# Side-chain replacements in a nanobody against a Roadblock/LC7 protein

The target, a Roadblock/LC7 domain-containing protein from Candidatus Sysuiplasma superficiale: MAEGKTTNRKAEEKTLDRIVADAQLSSCSIVSKTGLLVAADSESTQKKETFAAMSAIVFSAAEALKNDVRDGKVTNIIASFESNRIIFVPINQNYILVGITKETGSESRSLKGMEEGASRLRKEAPWLN

The starting binder, a 123-residue nanobody: QVQLQESGGGLVQAGDSLRLSCAASGRTFSTHAMGWFRQAPGKEREFVAASGTPRAQTDSVKGRFTISRNNAKNTVYLQMNSLKPEDTAVYYCVAFVLSIRNRGGQFRLRPYWGQGTQVTVSS

Computed backbone of the complex, before any changes:
Amino acid sequence: MAEGKTTNRKAEEKTLDRIVADAQLSSCSIVSKTGLLVAADSESTQKKETFAAMSAIVFSAAEALKNDVRDGKVTNIIASFESNRIIFVPINQNYILVGITKETGSESRSLKGMEEGASRLRKEAPWLN
Amino acid sequence: QVQLQESGGGLVQAGDSLRLSCAASGRTFSTHAMGWFRQAPGKEREFVAASGTPRAQTDSVKGRFTISRNNAKNTVYLQMNSLKPEDTAVYYCVAFVLSIRNRGGQFRLRPYWGQGTQVTVSS
């Protein structure tokens, strides 16, 4: 892969589309822990960079809190709103999977689907390592 | 619950500076990240800057805006220099409050938003 240049990301887009379907999400994206949008599902076109920055902020805060109170890892973060949730799941040391649930979605099914999706991304997109 | 109060907005000329403040009160344990978003007329709310990450500000304000935080007062500040007409917006403070959901590394996040403060930059 060319240094400093991302390719089309079509493979990651297809994987994210599958995660959206499997986890009952309205949208899903890969964000670096530094706040960069890396990839998004094929139908996500707006606010993605804003969510990327916010996602990095949230995850960094959780890591700092975890370091302050116990020796462990952040496994997920769930932000709850009236009708949906934003779910954050680490892919690896550098990247985060961020999903927004459908209003009718199940939090537990969405979380499970995202955890499985993160595992798939670790295996299928080794450049994320 | 957390209450946020923004202050420091106003009408200024291009090239001027403003300093915004946002104080969080109420239940604040696990408030580790505070930041600023803005919304210009007819546009979506966009991220401006936040404390607590390596990438603390959006590219459009990089080098002109500086965020700082007083942890003892649970207050975040946005110093805005070299203001441009395109910086005109309602500026919103946000506090991300995290709590441990379980000991397996699960967290619950509650975002709290302020009412906003208007910044208007005339040419």

The target site combines a largely nonpolar helical face, including Met54, Ile57, Val58, Ala61, Ala62 and Leu65, with a strand running from Asn76 to Ser80. The nanobody's framework and CDR2 loop touch the helical face, while its CDR3 loop reaches both features.

All structures and binding changes here are computed, not measured. Residues are numbered sequentially along each chain, without an antibody numbering scheme. Each step makes one binder replacement in the parent, the best design so far.

## Step 1: R103P

How would you rate R103P for predicted binding: helps, hurts or neutral?

Result: It hurts. Arg103 in CDR3 only grazes target Lys66 and Arg70, and proline makes no lasting contact. Binder Gln106 gains a hydrogen bond to target Asn76, so lost contacts explain little. Proline may restrict the loop's backbone unfavorably.

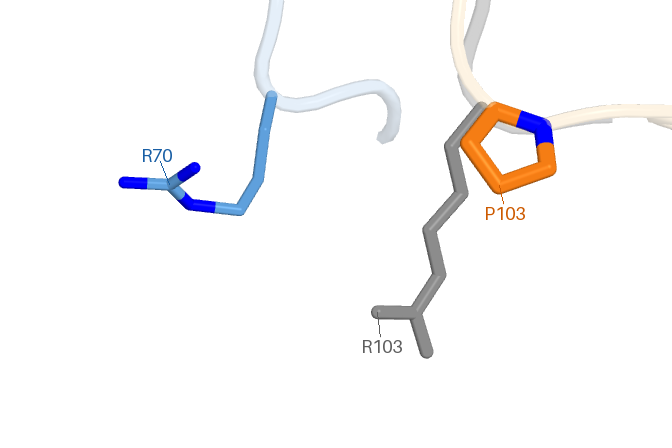
R103P beside target Arg70, with the old side chain gray, the new one orange and the target blue. Dashes in these pictures mark polar contacts in a single prediction; only those that persist from model to model count as bonds in the text.

## Step 2: F96D

Before F96D goes on an order sheet, is it expected to hurt binding?

Result: Yes, predicted binding suffers greatly. Phe96 in CDR3 rests against target Met54, whereas the aspartate variant cannot be placed reliably on the target. Burying a charge against this nonpolar surface is probably costly.

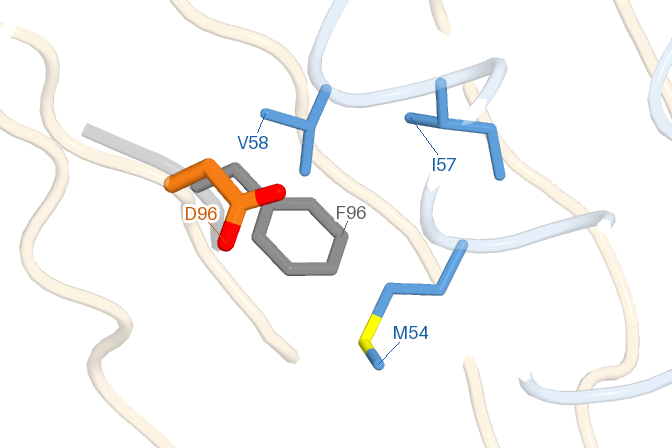
F96D with target Met54, Ile57 and Val58.

## Step 3: F107M

Is F107M likely to reinforce the interaction?

Result: No, it is predicted to stay much as it is. In CDR3, methionine retains the ring's packing against target Ala62, Leu65 and Val74, though not Lys66 or Ile77. Backbone hydrogen bonds to target Asn76 and Ile78 persist, and binder Gln106 gains a bond to that asparagine. A flexible hydrophobic side chain seems sufficient.

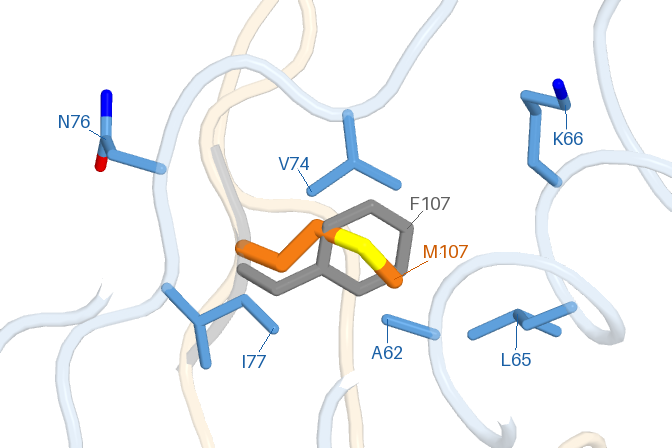
F107M among target Ala62, Leu65, Lys66, Val74, Asn76 and Ile77.

## Step 4: G52R

Is the G52R variant predicted to be a stronger binder?

Result: No, it is modelled to bind about as well. Gly52 in CDR2 just brushes target Ser60. Arginine adds a backbone hydrogen bond there and packs against target Ala61, but the cost of ordering a long side chain may offset these gains.

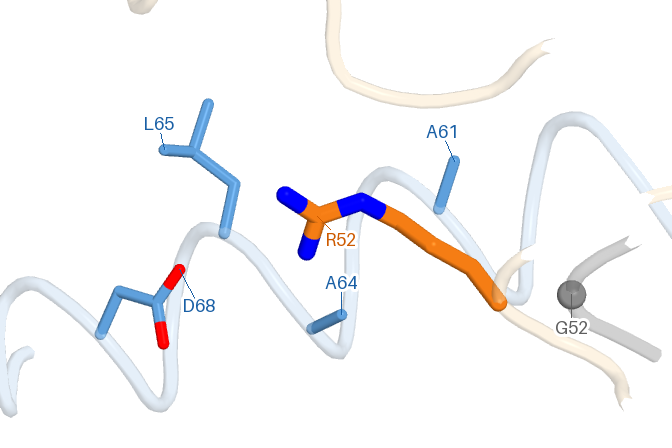
G52R near target Ala61, Ala64, Leu65 and Asp68.

## Step 5: F96T

What happens to binding when the nanobody carries F96T?

Result: Predicted binding deteriorates sharply. Without the CDR3 ring that lies against target Met54, no dependable bound arrangement emerges. Threonine is uncharged, so the problem it shares with aspartate is probably the loss of hydrophobic bulk.

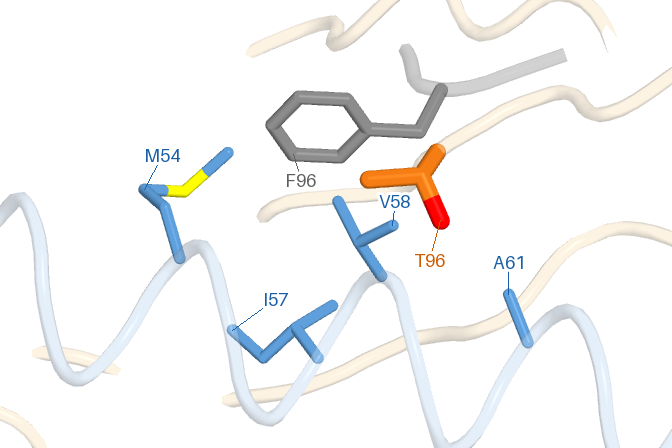
F96T with target Met54, Ile57, Val58 and Ala61.

## Step 6: Q106S

Which word fits the Q106S variant's predicted binding: stronger or weaker?

Result: Stronger, and this variant becomes the parent. Gln106 in CDR3 has a backbone hydrogen bond to target Thr75 and packs against Asn76; serine instead hydrogen-bonds to Asn76. Binder Arg101 gains packing against target Ile78, and binder Arg103 a backbone bond with target Arg70.

The shorter polar side chain may let the loop settle better. The Asn76 bond alone is an unlikely explanation, since glutamine forms one in steps 1 and 3 without a net gain.

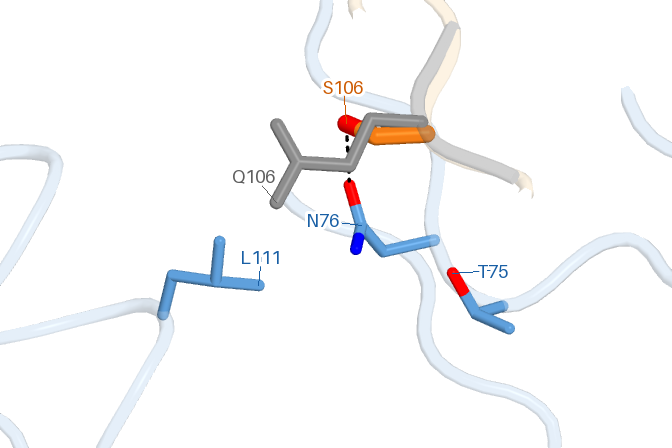
Q106S beside target Thr75, Asn76 and Leu111.

## Step 7: G105E

Does G105E help predicted binding, hurt it or leave it alone?

Result: It hurts. Gly105 in CDR3 makes backbone hydrogen bonds with target Thr75 and Asn76, while glutamate holds no stable contact. Binder Ile100 and Arg101 also lose contacts, including the salt bridge to target Glu107, despite new packing by binder Ser106 and Phe107. Glycine probably permits a backbone shape that glutamate disfavors.

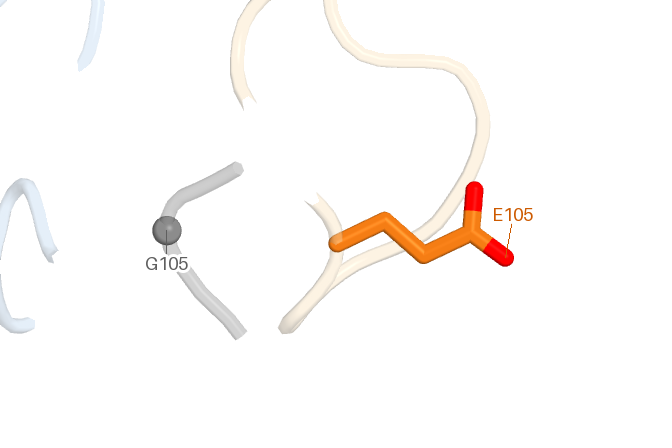
G105E with the old binder laid onto the new pose and no target residue close enough to draw.

## Step 8: R103G

Before ordering R103G, should we expect it to hurt binding?

Result: No, the prediction is essentially neutral. Glycine keeps this CDR3 position's main-chain hydrogen bond with target Arg70. That bond uses no side-chain atoms, which suggests why arginine is dispensable.

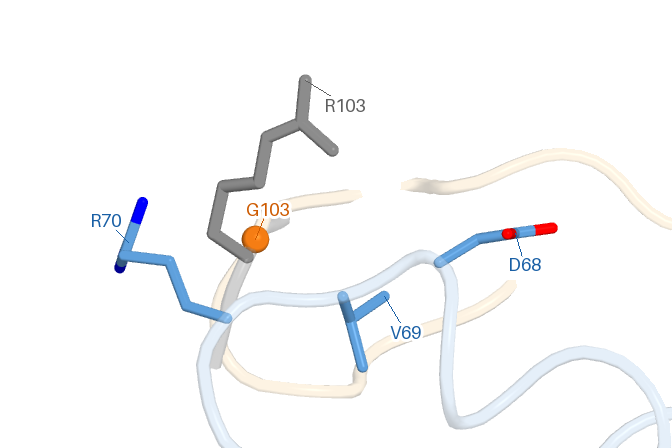
R103G beside target Asp68, Val69 and Arg70.

## Step 9: L98D

Is the interaction likely to be reinforced by L98D?

Result: No, the modelled interaction is undermined. Leu98 in CDR3 sits against target Ala61 and Ala62, whose methyl groups offer a charge no partner. Aspartate loses these contacts, and binder Ile100 and Arg101 lose packing too. Gains at binder Phe107 and Leu109 apparently cannot compensate.

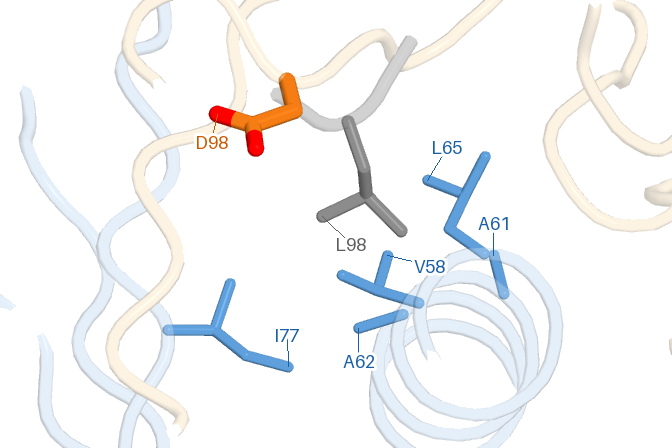
L98D among target Val58, Ala61, Ala62, Leu65 and Ile77.

## Step 10: R103I

Does R103I make a stronger binder in the prediction?

Result: No, computed binding is about the same. Isoleucine preserves the CDR3 backbone bond with target Arg70 and adds packing against Val69 and Arg70. Arginine, glycine and isoleucine fare alike while proline fares worse, suggesting that the backbone matters most here.

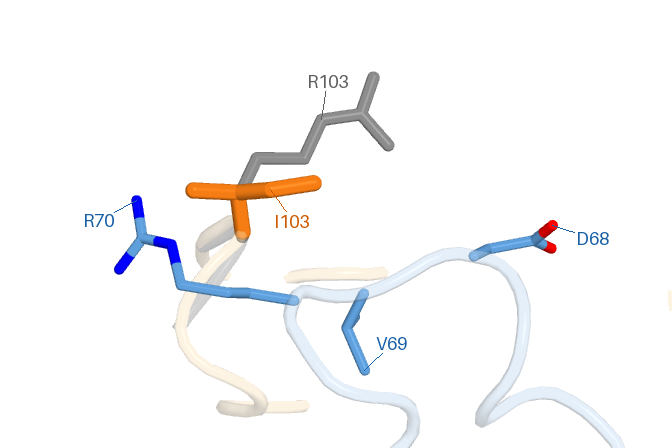
R103I beside target Asp68, Val69 and Arg70.

## Step 11: P111V

What happens to binding with P111V in place?

Result: Predicted binding improves, and P111V joins Q106S in the parent. Pro111 in CDR3 packs against target Phe81, whereas valine only skims Met54. The gains appear in the binder's framework: Phe37 packs against target Thr50, Arg45 makes a backbone hydrogen bond to it, and Phe47 meets target Ala53. Removing proline's constraint may help the framework seat against the helix.

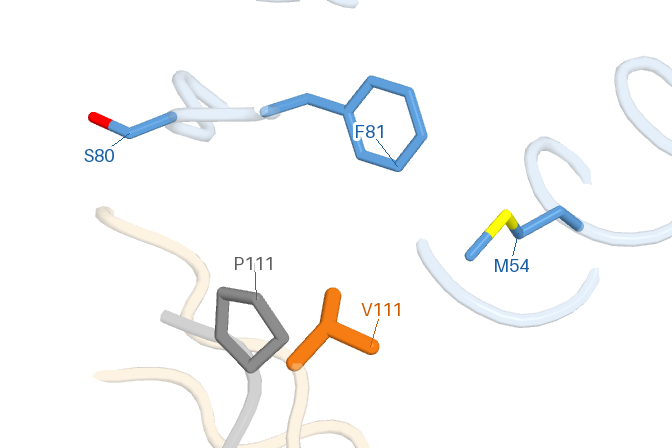
P111V with target Met54, Ser80 and Phe81.

## Step 12: A33Y

Stronger or weaker: which describes predicted binding with A33Y?

Result: Weaker. Ala33 in CDR1 lightly touches target Ile57 and Ala61. Tyrosine packs against target Ser60 and Ala61, but binder Gly52 loses its backbone bond to Ser60, and binder Leu98 loses contact with target Leu65. The large ring may crowd its neighbors.

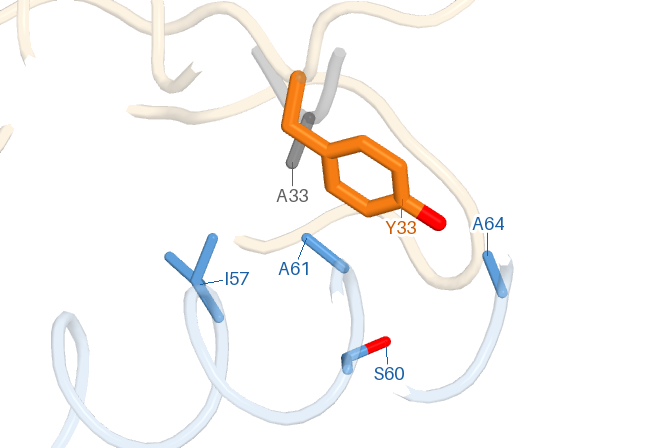
A33Y near target Ile57, Ser60, Ala61 and Ala64.

## Step 13: L109D

How does L109D rate for predicted binding: helpful, harmful or neutral?

Result: Very harmful. Leu109 in CDR3 nestles against target Val58 and Ala79 and pairs its backbone with Ile78. The aspartate variant yields no trustworthy placement, plausibly because it puts a charge in the nonpolar space between helix and strand.

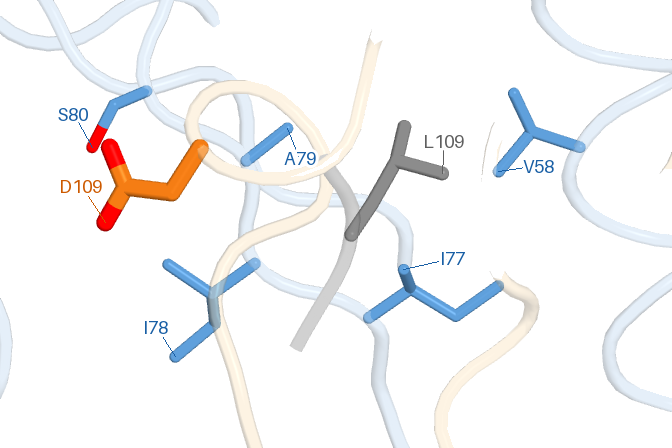
L109D laid onto the earlier design's pose, with target Val58, Ile77, Ile78, Ala79 and Ser80.

## Step 14: R101Y

If R101Y goes on the order sheet, is binding expected to suffer?

Result: No, predicted binding hardly changes. Arg101 in CDR3 packs against target Ile78 and forms a salt bridge with Glu107; tyrosine keeps neither. Binder Leu98 and Trp113 lose some packing, and the backbone bond to target Thr50 passes from binder Arg45 to Phe47. The contacts do not explain why these losses are tolerated.

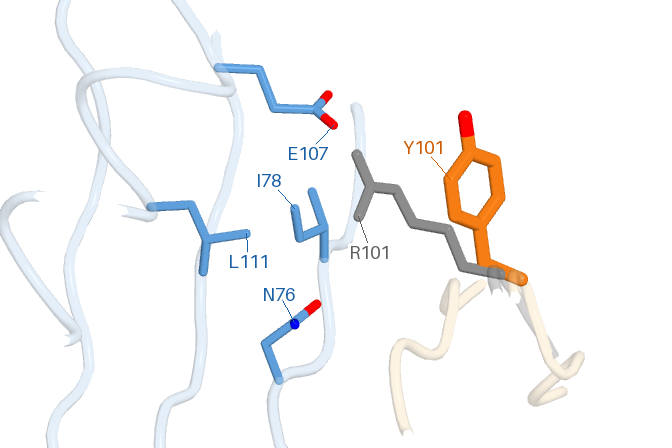
R101Y with target Asn76, Ile78, Glu107 and Leu111.

## Step 15: F96S

Is F96S likely to strengthen the interaction?

Result: No, it is predicted to weaken it severely. In this parent, Phe96 of CDR3 covers target Met54, Ile57 and Val58. Serine makes no persistent contact, and binder Phe37, Arg45 and Gly52 lose contacts as well. As with aspartate and threonine, a small polar group seems unable to replace the ring.

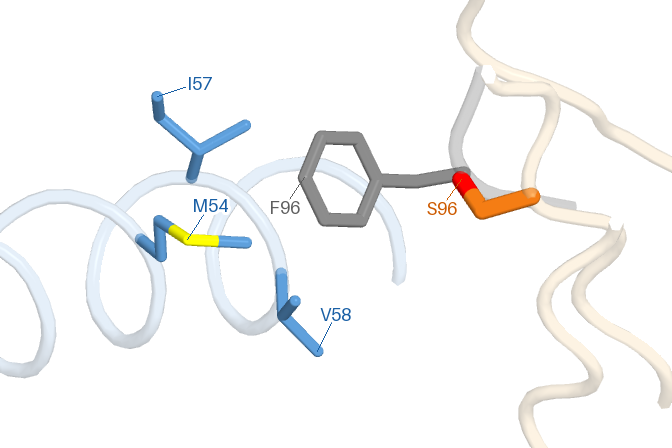
F96S with target Met54, Ile57 and Val58.

## Step 16: G104T

Is the G104T variant expected to bind more strongly?

Result: No, it is predicted to bind about as well. Threonine keeps glycine's backbone hydrogen bond to target Thr75, although binder Trp113 loses its packing against target Met54. This CDR3 position appears to have room for a small side chain.

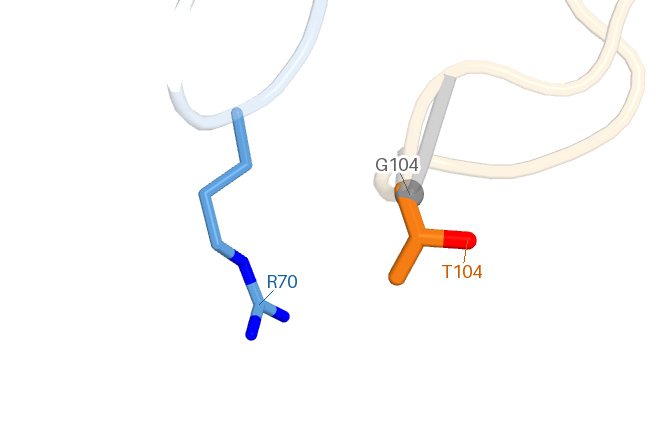
G104T near target Arg70.

## Step 17: L98F

What happens to binding when the nanobody carries L98F?

Result: Predicted binding stays level. In CDR3, phenylalanine keeps leucine's contacts with target Ala61, Ala62 and Leu65 and adds Val58 and Ile77. However, binder Phe107 loses target Ala62 and Ile77, and binder Gly52 loses its bond to target Ser60. The two rings may compete for the same surface.

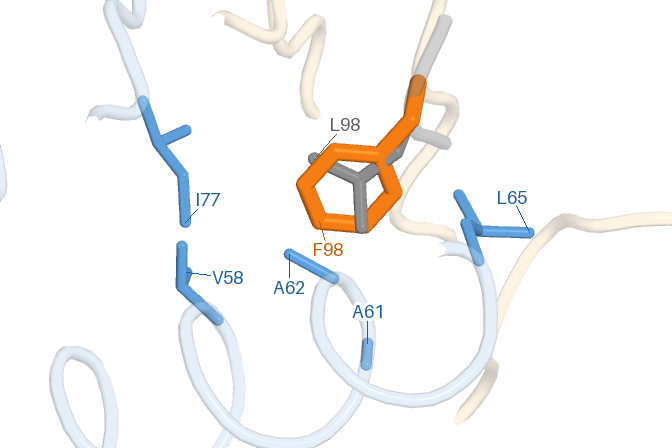
L98F among target Val58, Ala61, Ala62, Leu65 and Ile77.

## The final design

The best design overall carries Q106S and P111V: QVQLQESGGGLVQAGDSLRLSCAASGRTFSTHAMGWFRQAPGKEREFVAASGTPRAQTDSVKGRFTISRNNAKNTVYLQMNSLKPEDTAVYYCVAFVLSIRNRGGSFRLRVYWGQGTQVTVSS

Its predicted binding is far better than that of the starting nanobody, with moderate confidence in the modelled interface.

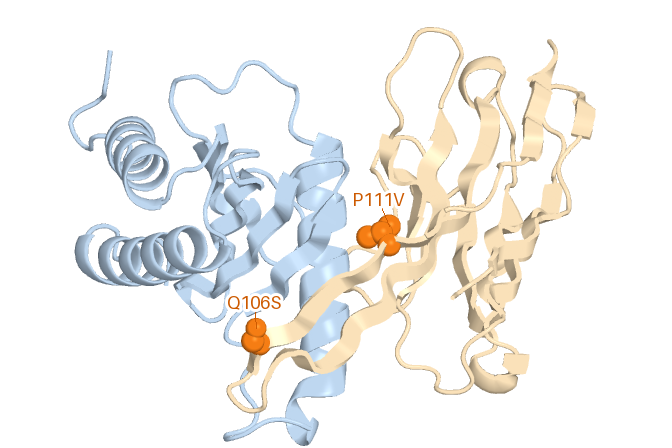
The final complex, with the target pale blue, the binder pale orange and the Q106S and P111V side chains as orange spheres.

## What this target wants from a binder

The predictions favor a hydrophobic CDR3 core at binder positions 96, 98, 107 and 109, flanked by framework Phe37 and Phe47 on the helical face. They support phenylalanine at 96, leucine or phenylalanine at 98, phenylalanine or methionine at 107, and leucine at 109.

They also favor backbone pairing along target Thr75 to Ile78, with glycine at binder position 105 and the small, polar serine at 106. Valine is preferred over proline at 111. Binder positions 52, 101, 103 and 104 tolerate some change without a predicted gain.

The computed results argue against small polar residues at binder position 96, aspartate at 98 or 109, glutamate at 105, proline at 103 and a bulky tyrosine at 33.